Designing a nanobody against a bacterial FHA domain

The target is an FHA domain-containing protein from a Gammaproteobacteria bacterium: MAKLILTHDGVNLRDYPLDKDRVSLGRKPENEIQLDDAAVSSTHVVFDRVESSYLEDHYDYYIEDMNSTNGTMVNAIGVDRQLLKHGDVVQVGKHKFLFDSGTGELAETAIYLPDND

The starting binder is a nanobody of 120 residues: QVKLQQSGGGLVQPGGSLRLSCAASESIPGDYVMGWYRQAPGNQRELVATIFEDGRMQYADSVKGRFTISRDNAKNTVYLQMNNLEPGDTAVYYCNLLVLSRTGTIESYWGQGTQVTVSS

The site on the target includes strand residues Leu6, His8, Val11 through Tyr16, Gln34, Leu35 and His95, plus loop residues Asp9, Gly10 and Asp36. Numbering runs sequentially along each chain, without an antibody scheme. Every structure here, like every gain, loss or tie, is computed rather than measured. Each candidate mutates the baseline, the best binder so far, beginning with a nanobody that has no reliably modelled position on the target.

Q: Do tyrosine in place of Phe52 in CDR2 and asparagine in place of Leu100 in CDR3 raise, lower or preserve predicted binding? Neither original residue has contacts we can trust.

A: Together they lower it, and the baseline stays. The binder's placement remains uncertain, so contacts cannot explain the loss, and neither mutation can be singled out.

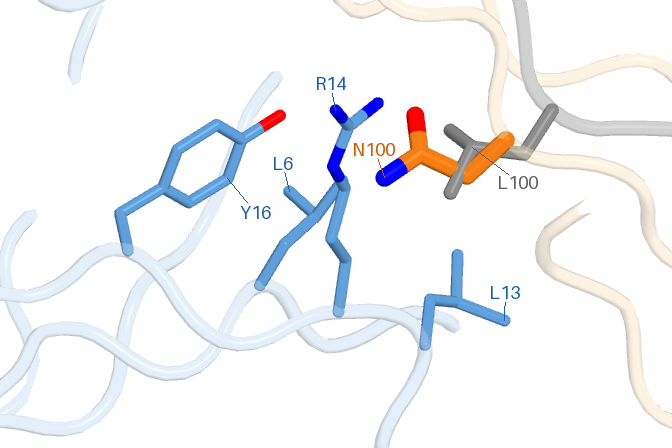
Asparagine (orange) in place of Leu100 (gray), with target residues Leu6, Leu13, Arg14 and Tyr16 (blue). In every panel, a dashed line is a polar contact in that particular model; some don't hold up in repeat predictions, and the text doesn't count them.

Q: Could asparagine in place of Leu98, a CDR3 residue with no dependable contacts, boost predicted affinity?

A: No, it likely reduces it, and leucine stays. Losing a hydrophobic side chain may matter, but there is still no trustworthy complex to check.

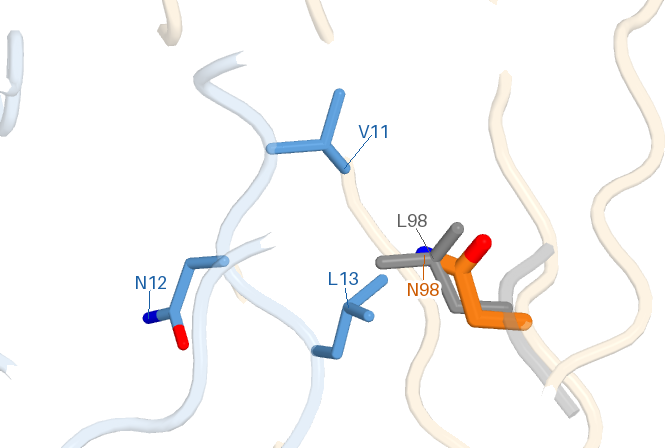
Asparagine in place of Leu98, with target Val11, Asn12 and Leu13 and the old binder overlaid on the new pose.

Q: Briefly, what does glutamate in place of Asp31 do to predicted binding? This CDR1 aspartate has no established partner.

A: It improves it, and this candidate becomes the baseline. The binder now has a credible position, with Glu31 forming a salt bridge to the target's Arg14. Glutamate carries the same charge on a chain one carbon longer, which probably brings the arginine within reach.

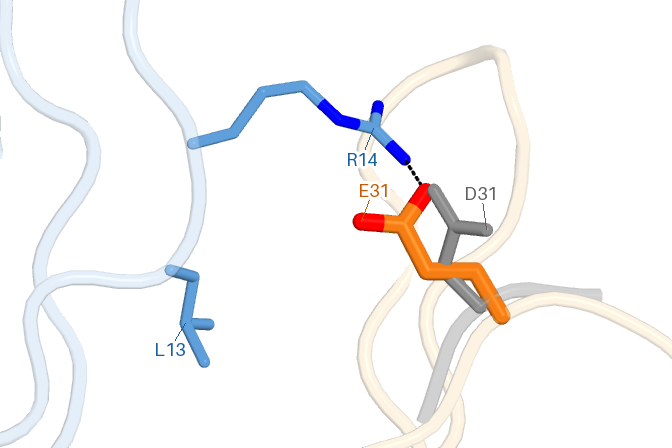
Glutamate in place of Asp31, with target Leu13 and Arg14.

Q: Is a candidate with glutamine in place of Glu31, the salt bridge partner of target Arg14, predicted to bind more strongly?

A: No, it appears to bind more weakly, so glutamate stays. Glutamine hydrogen bonds to Arg14 but, being neutral, cannot form a salt bridge. Taken with the aspartate result, this suggests that both length and charge matter.

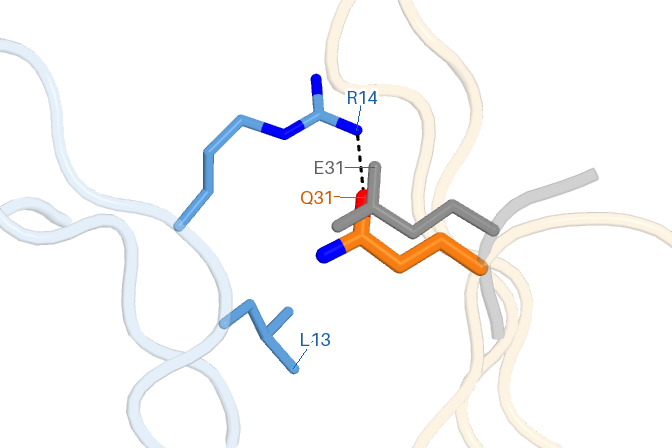
Glutamine in place of Glu31, with target Leu13 and Arg14.

Q: Does isoleucine in place of Thr103 hurt predicted binding? This CDR3 threonine rests against the target's Gln34 and Asp36, and its backbone hydrogen bonds to that of Asp36.

A: Yes, it hurts, and threonine stays. Isoleucine keeps the same contacts, so they do not explain the loss. Perhaps a larger, wholly nonpolar side chain is less suited to these polar neighbors.

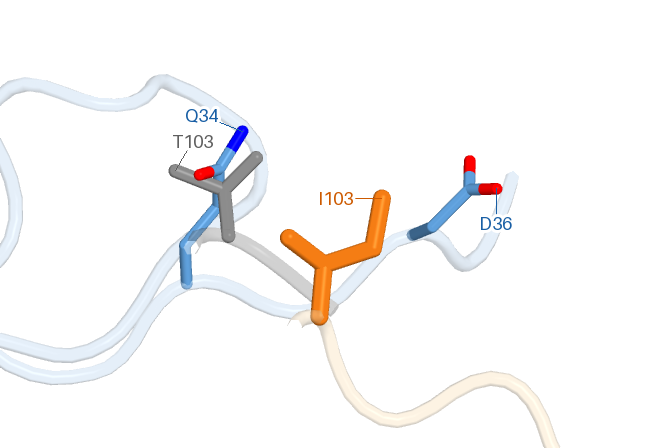
Isoleucine in place of Thr103, with target Gln34 and Asp36.

Q: Does lysine in place of Leu100 raise, lower or preserve modelled binding? In the baseline, this leucine nestles against the target's Leu6, Leu13 and Arg14.

A: It lowers it sharply, and the mutation is dropped. The binder can no longer be placed reliably. A positive charge is probably unwelcome among leucines and beside a positively charged arginine.

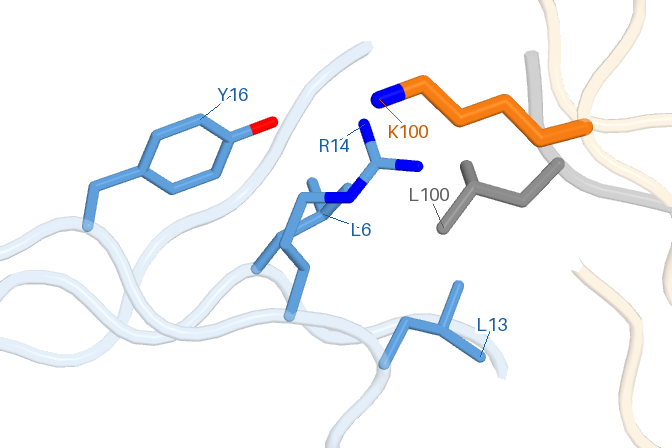
Lysine in place of Leu100, overlaid on the earlier design's pose, with target Leu6, Leu13, Arg14 and Tyr16.

Q: Could alanine in place of Gly104 boost predicted affinity? The backbone of this CDR3 glycine hydrogen bonds to the target's His95.

A: Yes, it likely gives a large boost, and this candidate is the new baseline. Alanine keeps the same hydrogen bond, so the contacts do not account for the gain. Its methyl group may restrict the flexible loop to a useful shape while taking up little room.

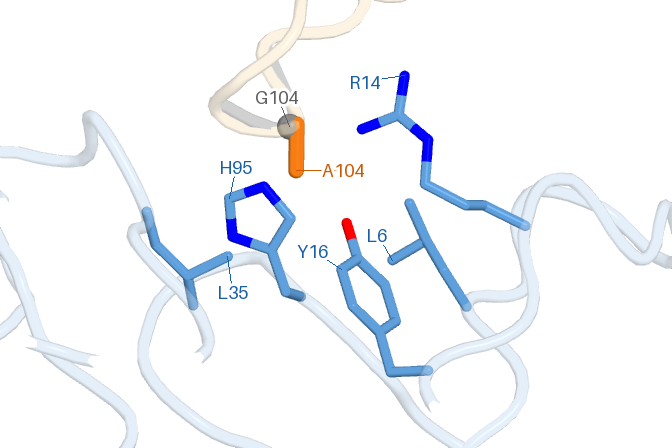
Alanine in place of Gly104, with target Leu6, Arg14, Tyr16, Leu35 and His95.

Q: Is a candidate with alanine in place of Val33 and leucine in place of Phe52 predicted to bind more strongly? Val33, in CDR1, leans on the target's Leu13, while Phe52 lies against its Val11 and Asn12.

A: Yes, it appears to bind more strongly, and both mutations join the baseline. Ala33 only grazes target Val11 and Leu13, and Leu52 now sits against Leu13. Elsewhere, the binder's Leu98 gains packing against Val11 and Leu13, and its Gln58 hydrogen bonds to the backbone of target Asn12. The smaller side chains may let their neighbors settle onto the strand, though neither mutation can take the credit alone.

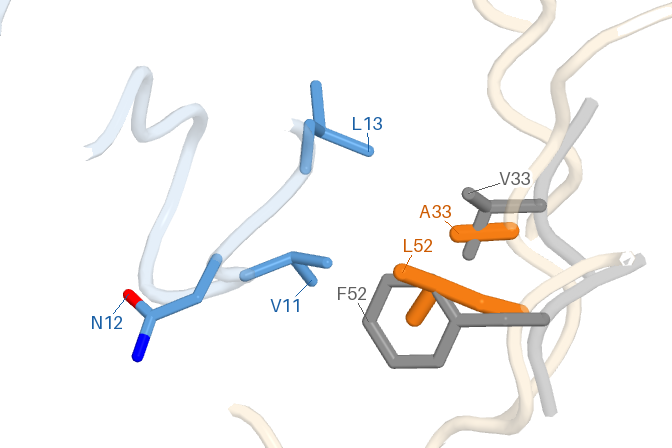
Leucine in place of Phe52 and alanine in place of Val33, with target Val11, Asn12 and Leu13.

Q: Do arginine in place of Leu100 and phenylalanine in place of Ala104 hurt predicted binding? Leu100 touches the target's Leu6, Leu13 and Arg14, and Ala104 makes the backbone hydrogen bond to its His95.

A: Yes, they hurt badly, and neither is kept. The model loses any dependable placement. Arginine may repeat lysine's charge problem, and phenylalanine may be too bulky, but their effects cannot be separated.

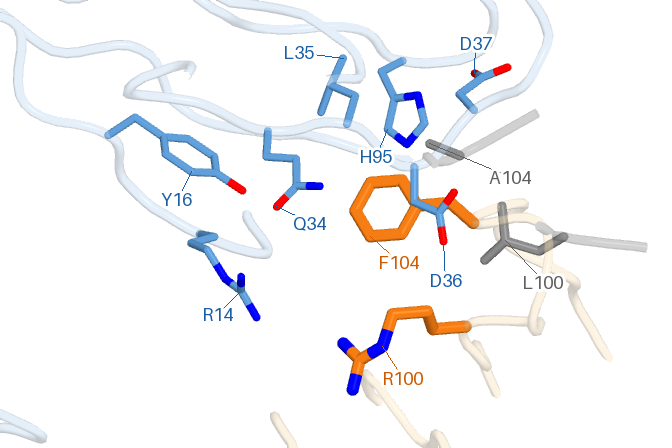
Phenylalanine in place of Ala104 and arginine in place of Leu100, with target Arg14, Tyr16, Gln34, Leu35, Asp36, Asp37 and His95.

Q: Does proline in place of Ala104, whose backbone bonds to target His95, raise, lower or preserve expected binding?

A: It lowers it, so alanine stays. Proline keeps that hydrogen bond and adds packing against target Leu6 and Leu35, while the binder's Arg56 gains a hydrogen bond to the backbone of target Leu13. However, binder Leu100 loses touch with Leu6, and binder Thr103 loses its packing and backbone hydrogen bond with target Asp36. The rigid ring probably reshapes CDR3 at its neighbors' expense.

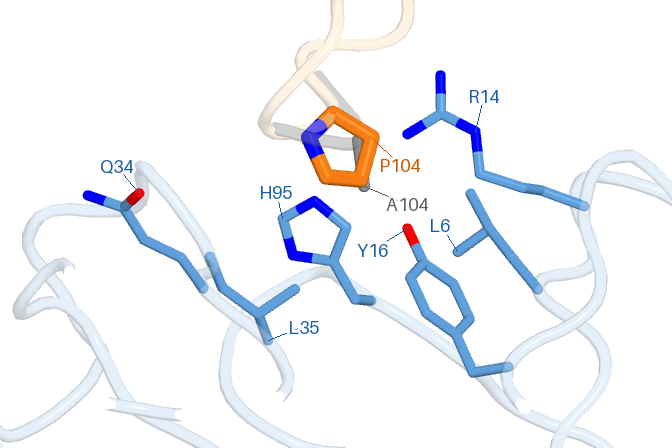
Proline in place of Ala104, with target Leu6, Arg14, Tyr16, Gln34, Leu35 and His95 and the old binder overlaid on the new pose.

Q: Could isoleucine in place of Glu31, together with phenylalanine in place of Leu98, boost predicted affinity? Glu31 pairs with the target's Arg14, and Leu98 touches its His8, Val11 and Leu13.

A: No, they likely reduce it greatly, and the baseline stands. Phe98 touches the same residues as leucine, but Ile31 makes no lasting contact. The missing salt bridge is a plausible cause, as with glutamine, although the larger ring at 98 may contribute.

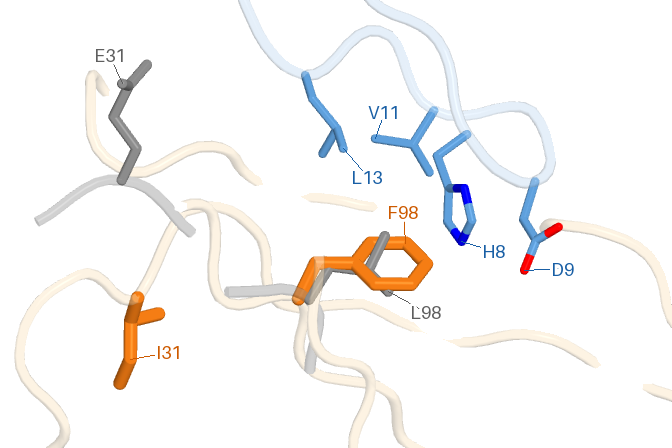
Phenylalanine in place of Leu98 and isoleucine in place of Glu31, with target His8, Asp9, Val11 and Leu13 and the old binder overlaid on the new pose.

Q: In short, what does aspartate in place of Ser108 do to predicted binding? This CDR3 serine has no consistent contact with the target.

A: It has essentially no effect, and serine stays. Aspartate gains a hydrogen bond to target His8 but sits near target Asp9, where repulsion between like charges may cancel the benefit.

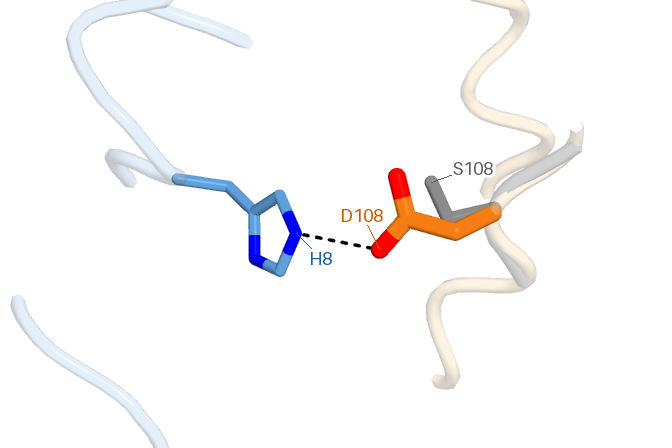
Aspartate in place of Ser108, with target His8 and the old binder overlaid on the new pose.

Q: Is a candidate with threonine in place of Ala104 predicted to bind more strongly? Alanine's contact is still its backbone hydrogen bond to target His95.

A: No, it appears to bind far more weakly, and alanine remains. Threonine keeps that bond, packs against the target's Leu6, Leu35 and His95, and hydrogen bonds to its Tyr16 and the backbone of its Gln34. The binder's Ile106 also reaches Leu6. These added contacts do not explain the loss; a branched side chain may crowd the site or strain the loop.

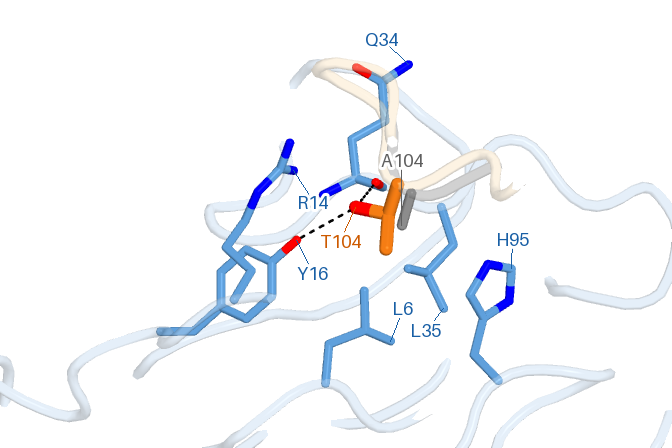
Threonine in place of Ala104, with target Leu6, Arg14, Tyr16, Gln34, Leu35 and His95.

Q: Does proline in place of Arg102 hurt predicted binding? This CDR3 arginine hydrogen bonds through its backbone to the target's Arg14.

A: No, modelled binding is essentially unchanged, and the baseline keeps arginine. Proline preserves the backbone bond, suggesting that the side chain matters little here.

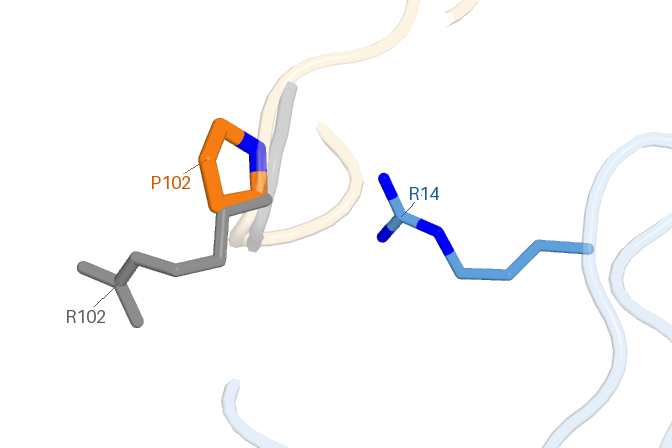
Proline in place of Arg102, with target Arg14.

Q: Does phenylalanine in place of Leu100, which lies against target Leu6, Leu13 and Arg14, raise, lower or preserve computed binding?

A: It roughly preserves it, and leucine stays. Phenylalanine touches Leu13 and Arg14 but not Leu6. The binder's Glu31 and Arg102 gain packing against Arg14, and its Arg56 hydrogen bonds to the Leu13 backbone. In exchange, its Leu98 leaves Leu13, and its Ser101 and Arg102 lose their backbone bonds to Arg14. The changes seem to balance, suggesting that this position accepts another hydrophobic residue much more readily than a positive one.

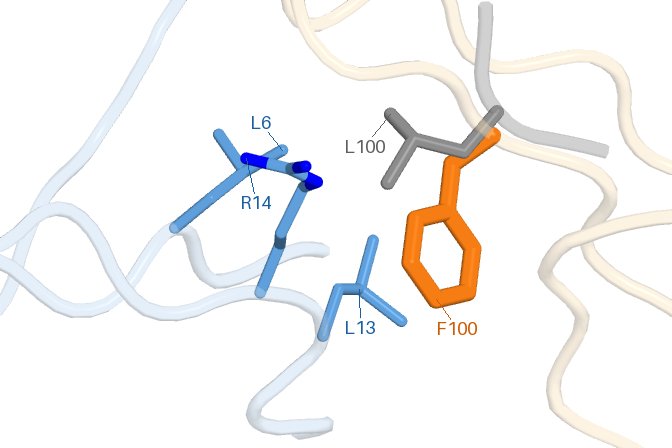
Phenylalanine in place of Leu100, with target Leu6, Leu13 and Arg14.

Q: Could glutamate in place of Arg102, whose backbone bonds to target Arg14, boost predicted affinity?

A: No, binding likely stays level, and the baseline is unchanged. The backbone hydrogen bond survives the charge reversal, and no salt bridge appears. As with proline, the main chain seems to do the work.

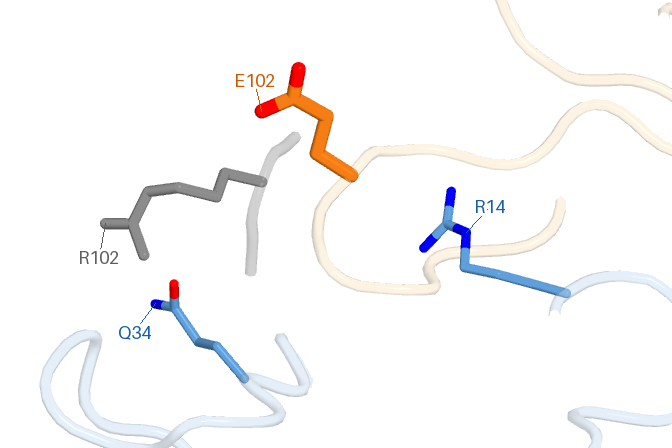
Glutamate in place of Arg102, with target Arg14 and Gln34.

The best design overall carries glutamate in place of Asp31, alanine in place of Val33, leucine in place of Phe52 and alanine in place of Gly104. It has a confidently modelled interface and is predicted to bind far better than the starting nanobody.

Its sequence is: QVKLQQSGGGLVQPGGSLRLSCAASESIPGEYAMGWYRQAPGNQRELVATILEDGRMQYADSVKGRFTISRDNAKNTVYLQMNNLEPGDTAVYYCNLLVLSRTATIESYWGQGTQVTVSS

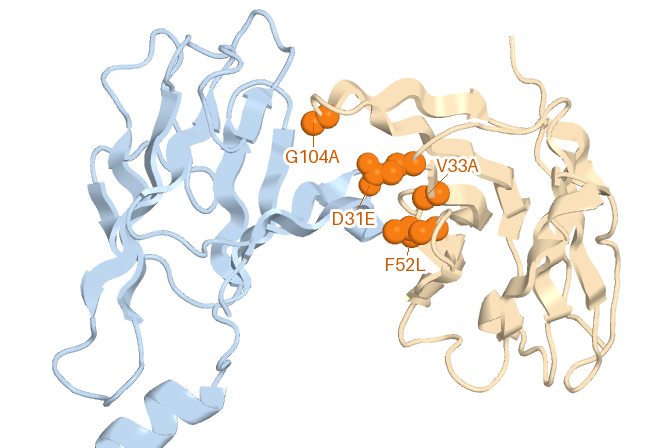
The whole final complex, with the target in pale blue, the binder in pale orange and the side chains that differ from the start as orange spheres.

The predictions favor a binder that covers the target's Leu6, His8, Val11 and Leu13 with hydrophobic side chains. The binder's Leu52, Leu98, Leu100 and Ile106 do this, helped by Thr50 and the framework's Leu47. Leucine at 52 is favored in combination with alanine at 33, and phenylalanine is tolerated at 100.

Around that patch, the models favor a long, negative side chain at binder position 31 to pair with target Arg14. The binder's Arg56 forms a salt bridge to target Asp15, while its Tyr37 and Gln58 hydrogen bond to the target's backbone. CDR3 residues 101 to 104 use their own backbone to hold target Arg14, Asp36 and His95. Within that stretch, position 102 accepts very different side chains, 103 prefers threonine to isoleucine, and 104 does best with alanine.

The predictions argue against shortening or neutralizing the binder's Glu31, putting asparagine at 98, placing a positive charge at 100, or going larger than alanine at 104, even when the larger residue makes more contacts.